The target is a cysteine methyltransferase from unclassified Candidatus Saccharibacteria.

Target sequence: MPNADFRVRVEKIISQLPADKVTTYGDVAALAGSAYASRVVGGIAHYGNPELPWHRLVNRRGGLAVGFPGGPDVQRQLLLQDGIQCIDNKVVNFEDLRWHPNFL

Starting nanobody, numbered sequentially along the chain: QVQLQESGGGLVQAGGSLRLSCAASGNIFDFYIMGWYRQAPGKEREFVAAILWSGLTAYADSVKGRFTISRDNAKNTVYLQMNSLKPEDTAVYYCASLANGYWGQGTQVTVSS

Computed backbone of the complex, before any changes:
């Protein structure tokens, strides 16, 4: 399905994520050219460039990842250090904090 | 093929300090998020602290303010500075590559009162 160019595009997209924003697996997949590949984006987050802010990937409803390394409470604490608050494992004000790039 | 080697455990009196080290070898992409867990006899293994490659950290409530996780990415080594130790901190401490579930063999920390 997605090839090596897809991973490169995903990483390039994530590298542009502003520090105060979140994005979704589906949004990144669509921006990278394969809207049905959101699961592959989640996989890349586990093995991708460790310098990138993978902890700011959330689901389409702003929910934290059950499978986040160390659990969703770890993800919550990491997001809080970026100034992003979560309640009940969901990003507060998710639609306001959801990244909407004009151009990629 | 990830190898994690803990060191720095031992016996210490309550109120004392210890510094644990975890030397990691393997694929750098396995080290995005590293952490420490601990297991006391008869209890489930519990989360202690985690650190991203970038330096962002997370802690269990029971250790906040007393323990500090840090990392040296050039040496691929993770540290746990443990201050103000309490008898309830007694456990085997495990270093972990959290993304992929690799674990060290553990190092014993015993805090006497």
């Amino acid at each position: 399905m997605p090839n090596a160019d897809f991973r490169v595009r995903v990483e390039k997209i994530i590298s542009q994520l502003p520090a105060d924003k979140v994005t979704t697996y589906g949004d990144v997949a669509a921006l990278a050219g394969s809207a049905y590949a959101s699961r592959v984006v989640g996989g890349i987050a586990h093995y991708g460039n460790p310098e990138l802010p993978w902890h700011r990937l959330v689901n389409r409803r702003g929910g934290l990842a059950v499978g986040f390394p160390g659990g969703p409470d770890v993800q919550r604490q990491l997001l809080l250090q970026d100034g992003i608050q979560c309640i009940d494992n969901k990003v507060v004000n998710f639609e306001d904090l959801r990244w909407h790039p004009n151009f990629l | 093929q990830v190898q994690l080697q803990e060191s720095g455990g031992g016996l210490v009196q309550a109120g004392g300090s210890l510094r644990l080290s975890c030397a990691a070898s393997g694929n750098i992409f396995d080290f995005y998020i590293m952490g420490w867990y601990r297991q006391a006899p008869g209890k489930e293994r519990e989360f202690v602290a985690a650190i991203l490659w970038s330096g962002l950290t997370a802690y269990a409530d029971s250790v906040k303010g007393r323990f500090t996780i840090s990392r040296d990415n050039a040496k691929n080594t993770v540290y746990l500075q443990m201050n103000s130790l309490k008898p309830e901190d007694t456990a085997v401490y495990y270093c972990a590559s959290l993304a992929n579930g690799y674990w060290g063999q553990g190092t014993q920390v015993t805090v006497s009162s």

All structures and outcomes here were computed by structure prediction, and none was measured in an assay.

The first mutant was L56I/T57Y, in the binder's CDR2. Leu56 had rested against target His55 and Gln81, and the backbone of Thr57 had hydrogen-bonded to Gln81. Predicted affinity was far lower than for the starting design. No reliable pose emerged, so neither substitution could be singled out.

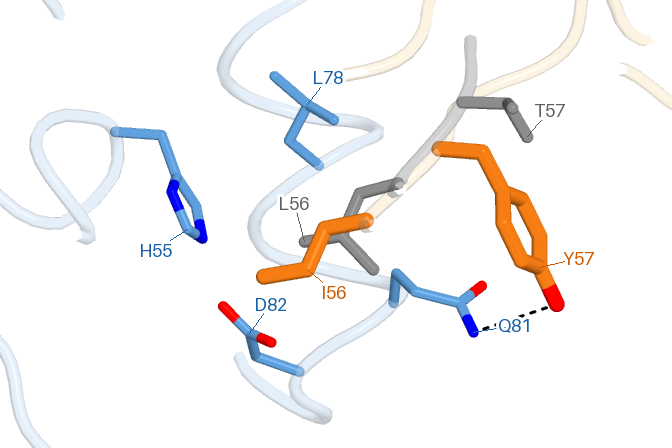
L56I/T57Y is shown with target His55, Leu78, Gln81 and Asp82, with old side chains gray, new ones orange and target residues blue. Each close-up shows one of several predicted models, with close polar atoms joined by dashes; the text counts only contacts that most of the models share.

In I33K/W53Y, the residues replaced were CDR1 Ile33, which lay on target Pro69, and CDR2 Trp53, which covered target Pro50 and Glu51. The pair came out far behind in the prediction, with no dependable binding mode. Putting a charge against the nonpolar proline ring may have been costly.

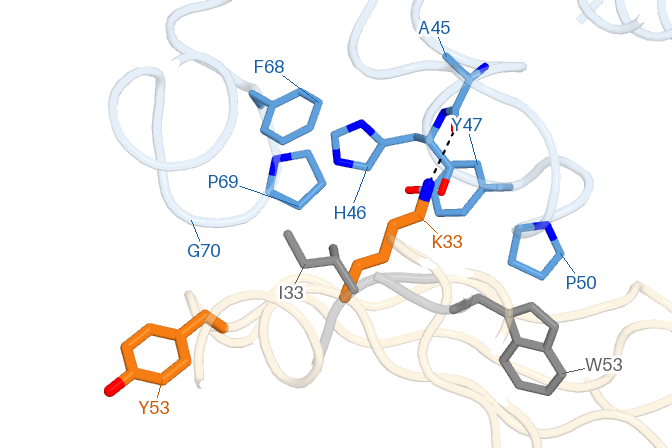
I33K/W53Y is shown with target residues including Tyr47, Pro50 and Pro69.

A50I/T57H changed CDR2 Ala50, which only grazed target Val74, along with Thr57, the partner of target Gln81. This mutant was predicted to bind much worse. Its placement was uncertain, leaving no contacts to explain the loss.

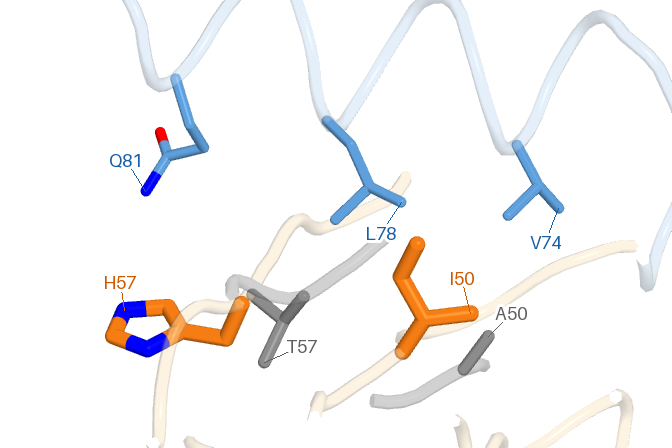
A50I/T57H is shown beside target Val74, Leu78 and Gln81.

L56W/L98F enlarged two leucines, Leu56 against target His55 and Gln81, and CDR3 Leu98 against target Pro69. Predicted affinity fell steeply. The complex could not be modelled with confidence, perhaps because one or both aromatic rings lacked room.

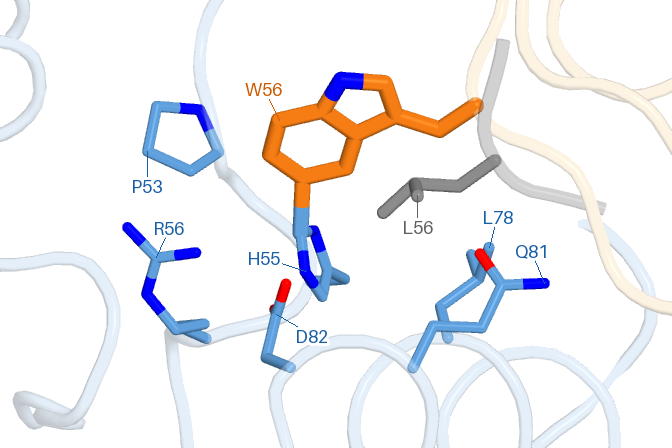
L56W is shown with target residues including His55, Leu78 and Gln81.

I33Y/Y59S altered Ile33, on target Pro69, and CDR2 Tyr59, whose backbone hydrogen-bonded to target Gln77. The prediction put it far behind the starting design. No trustworthy pose was found, and the two effects could not be separated.

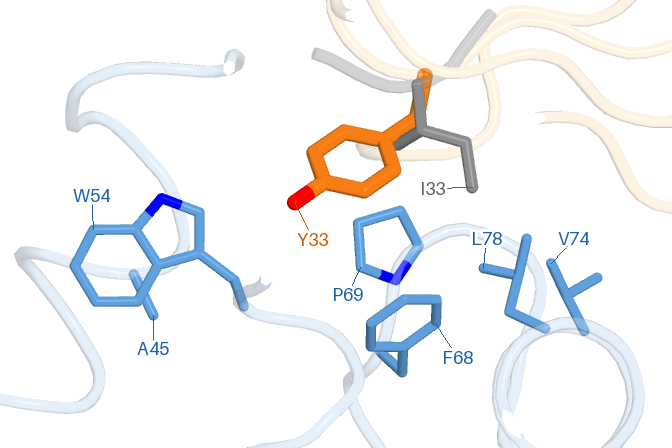
I33Y is shown with target residues including Phe68, Pro69 and Val74.

T57H/A58F replaced Thr57, bonded to target Gln81, and Ala58, which nestled against target Val74 and Gln77. It was predicted to bind far worse and had no well-defined pose. A phenyl ring could have crowded the target helix, although His57 might also have been responsible.

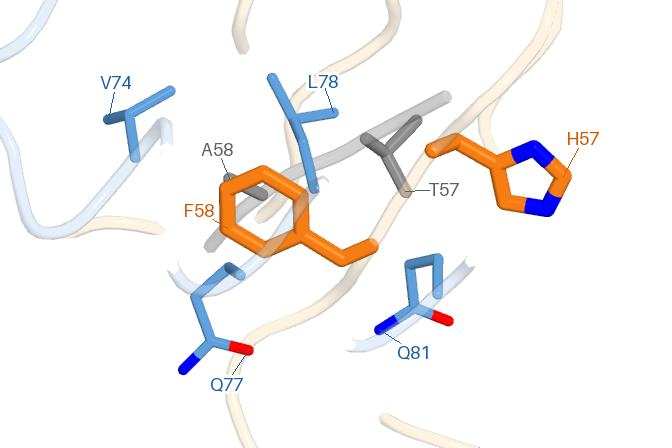
T57H/A58F is shown beside target Val74, Gln77, Leu78 and Gln81.

F29Y/A99N involved CDR1 Phe29, which lay along target Gly48, Asn49 and Pro50, and CDR3 Ala99, which touched target Pro69. Predicted affinity was higher, and this mutant became the current lead. Tyr29 kept the old contacts and also reached target Tyr47. Asn99 stayed on Pro69 and hydrogen-bonded to target His46, with the backbone of each residue taking part. Exposed loops offer backbone groups to polar side chains, which may explain the gain, though either substitution could have supplied it.

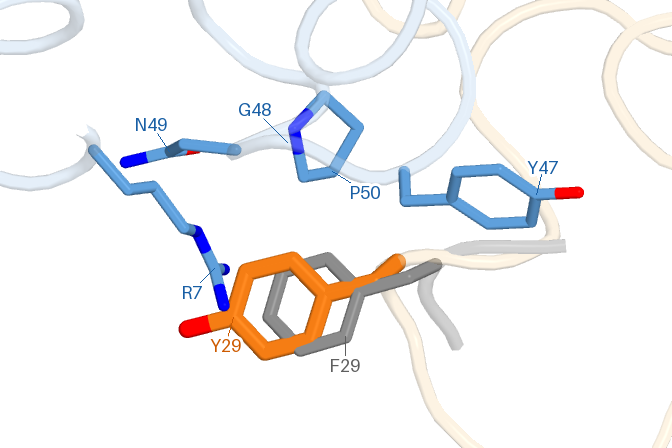
F29Y is shown with target Arg7, Tyr47, Gly48, Asn49 and Pro50.

L56Q/L98Y revisited Leu56, on target His55 and Gln81, and Leu98, on target Pro69. It came out behind the current lead in the prediction. Gln56 traded its packing for hydrogen bonds to target Asp82 and the backbone of Leu78. Tyr98 touched target Pro69 and Gly70, and binder Tyr32 gained a hydrogen bond to His55. Polar groups must shed water to pair, so the new bonds may not have repaid the lost packing.

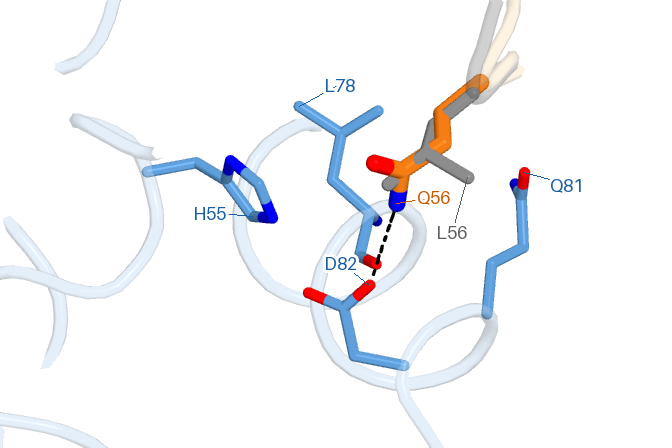
L56Q is shown among target His55, Leu78, Gln81 and Asp82.

S54G removed the side chain of a CDR2 serine that had no lasting contact with the target. The mutant was predicted to bind worse. Gly54 made no steady contact either, so the interface offered no explanation, though glycine may have loosened the loop.

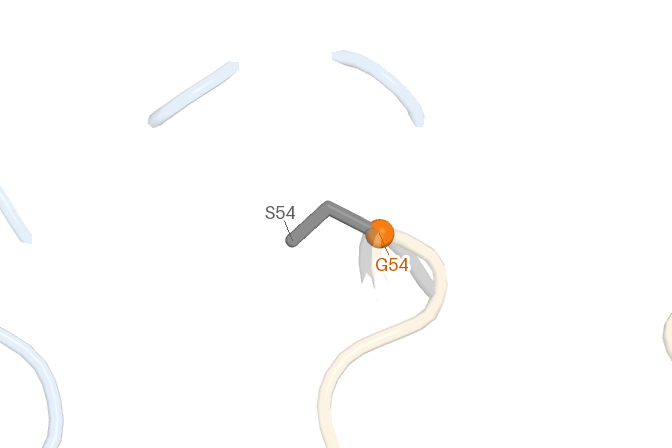
S54G is shown with no target residue near enough to be drawn.

T57Y/L98I changed Thr57, which in the current lead bonded to target Gln81 through both backbone and side chain, and Leu98, on target Pro69. This pair came out ahead in the prediction and was carried forward. Tyr57 retained the backbone bond and packed against Gln81, while Ile98 remained on Pro69. An aromatic face suits glutamine's flat amide and may have helped, although Ile98 could also have contributed. Tyr57 was evidently tolerable, which cast suspicion on Ile56 in the first mutant.

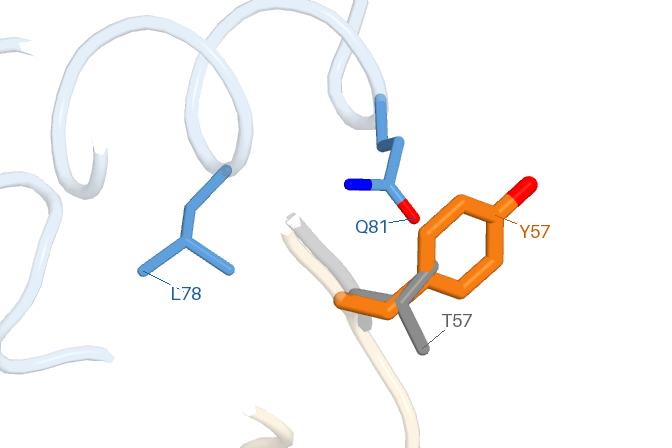
T57Y is shown beside target Leu78 and Gln81.

Y59S, now on its own, shortened the tyrosine whose backbone bonded to target Gln77. Predicted affinity dropped sharply. Ser59 kept that bond, so the contacts did not account for the result. The ring may have supported the binder's own structure.

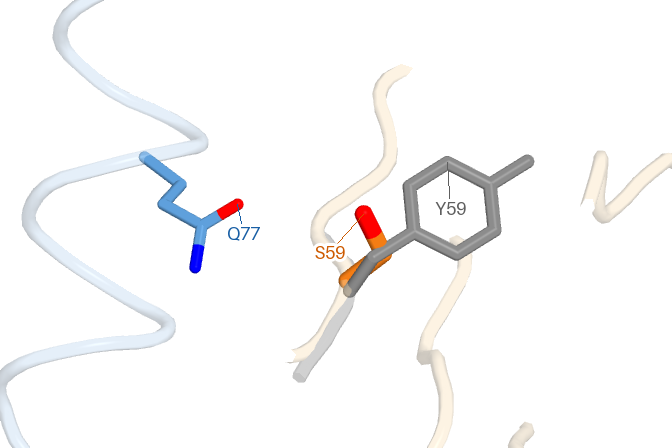
Y59S is shown next to target Gln77.

W53F reduced the aromatic side chain covering target Pro50 and Glu51. Predicted binding was essentially unchanged, and the current lead kept Trp53. Phe53 touched the same two residues, suggesting that one ring sufficed.

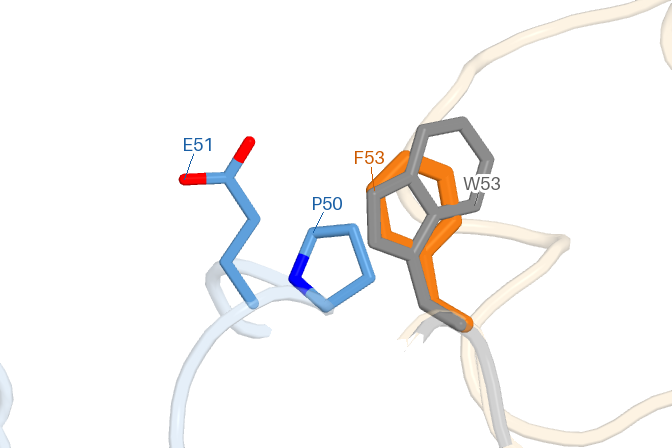
W53F is shown against target Pro50 and Glu51.

A58G deleted the methyl group lying against target Val74 and Gln77. The mutant fell far behind in the prediction and could not be placed reliably. Lost packing or a more flexible backbone could explain this. Together with the Phe58 mutant, it suggested a snug site suited to alanine.

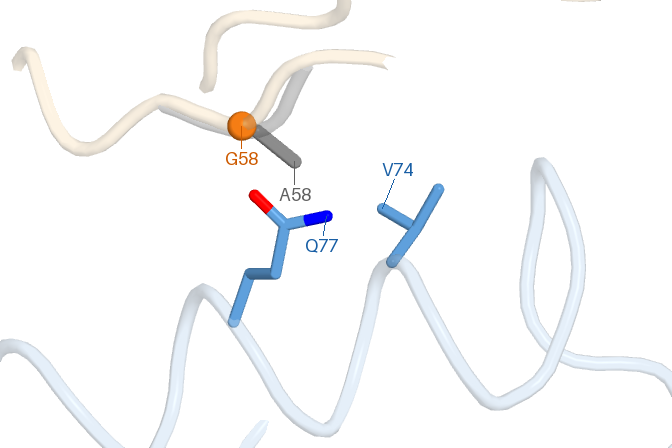
A58G is laid onto the earlier design's pose, beside target Val74 and Gln77.

I33K/Y59F changed Ile33, on target Pro69, and Tyr59, bonded through its backbone to target Gln77. It was predicted to bind much worse, without a credible pose. Both mutants carrying Lys33 had now behaved this way, consistent with a nonpolar site that disfavors charge, though lysine was never tested alone.

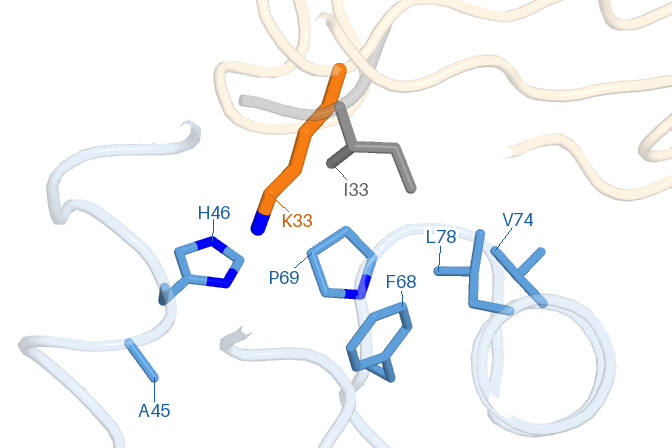
I33K is shown with target residues including His46, Phe68 and Pro69.

Y29S/Y57T removed two rings from the current lead, Tyr29 along target Tyr47 to Pro50, and Tyr57 against target Gln81. Predicted affinity was much lower. Ser29 touched only Tyr47, and Thr57 kept only the backbone bond to Gln81. The loss of broad packing surfaces was the likely cause, though each position's share was unknown.

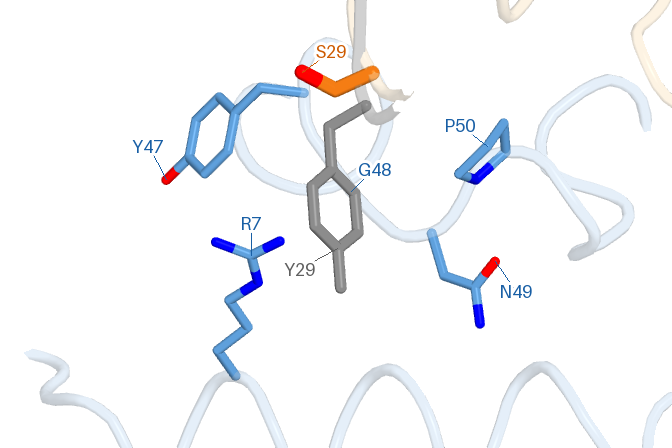
Y29S is shown with target Arg7, Tyr47, Gly48, Asn49 and Pro50.

Y32W enlarged CDR1 Tyr32, which touched target Pro50 and Trp54 and hydrogen-bonded to the backbone of His55. The mutant was predicted to bind better and took over as the current lead. Trp32 gave up the hydrogen bond but packed against target Pro50, Trp54, His55, Phe68 and Pro69. The larger indole probably filled this ring-lined site more completely, and here the gain belonged to a single substitution.

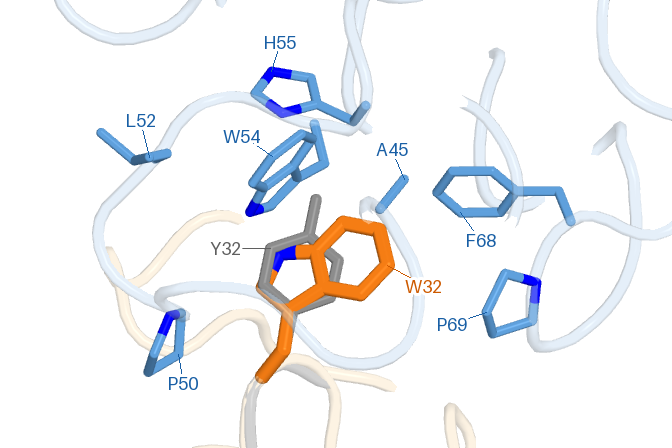
Y32W is shown among target residues including Pro50, Trp54, His55, Phe68 and Pro69.

Y57S/I98W shrank Tyr57, on target Gln81, and enlarged Ile98, on target Pro69. The prediction placed it far behind the current lead. Ser57 held the backbone bond but lost the packing. Trp98 reached target Pro69 and Gly70, and binder Asn99 gained packing on His46. However, binder Trp32 and Asn99 both lost their packing on Pro69, and binder Asn100 left target Tyr47. The bulky indole may have displaced its neighbors, compounding the loss at position 57.

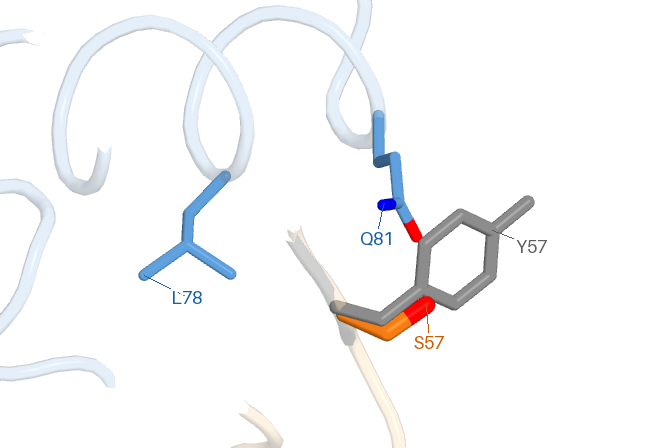
Y57S is shown beside target Leu78 and Gln81.

I33V/Y57N trimmed Ile33, on target Pro69, and replaced Tyr57, on target Gln81. Predicted affinity was lower. Val33 still touched Pro69, while Asn57 kept only the backbone bond. Binder Trp32 lost target His55 and gained Ala45 and His46. The missing ring at position 57 or looser packing around position 33 could have been responsible.

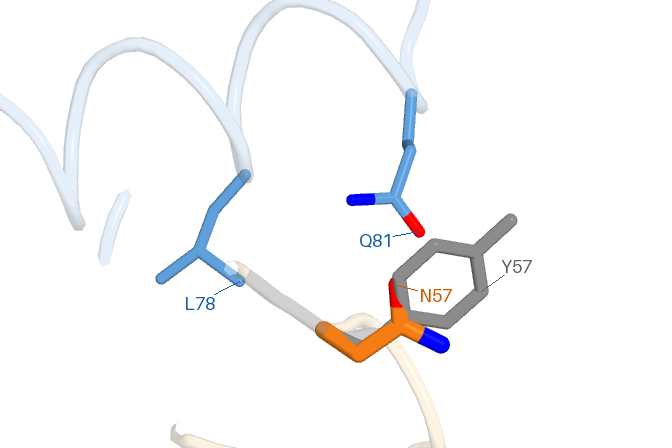
Y57N is shown beside target Leu78 and Gln81.

The best design overall was F29Y/Y32W/T57Y/L98I/A99N. It was predicted to bind far better than the starting nanobody, with a confidently modelled interface.

Final sequence: QVQLQESGGGLVQAGGSLRLSCAASGNIYDFWIMGWYRQAPGKEREFVAAILWSGLYAYADSVKGRFTISRDNAKNTVYLQMNSLKPEDTAVYYCASINNGYWGQGTQVTVSS

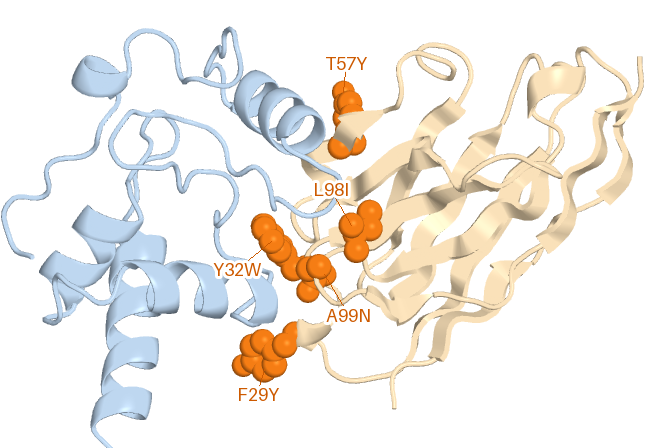
The final complex is shown with the target pale blue, the binder pale orange and the side chains that differ from the start as orange spheres.

The predictions favor a binder that covers this target's proline-bearing loops with aromatic and aliphatic side chains. The clearest preference is for Trp32, between target Pro50, Trp54, His55, Phe68 and Pro69. Tyr29 suits the target's Tyr47 to Pro50 stretch, and either Trp or Phe serves at binder position 53. Around target Pro69, the favored set is Ile33, Ile98 and Asn99, whose amide can bond to the backbone of target His46.

Along the target helix from Val74 to Gln81, the predictions favor binder Leu56, Tyr57, Ala58 and Tyr59, with backbone hydrogen bonds to Gln77 and Gln81. Binder Ser54 and the ring of Tyr59 appear worth keeping for reasons their contacts do not reveal. The clearest things to avoid are glycine at binder positions 54 and 58 and serine at 59. Evidence from paired substitutions also argues against lysine or tyrosine at 33, aromatic bulk at 56, 58 or 98, and small polar side chains in place of the tyrosines at 29 and 57.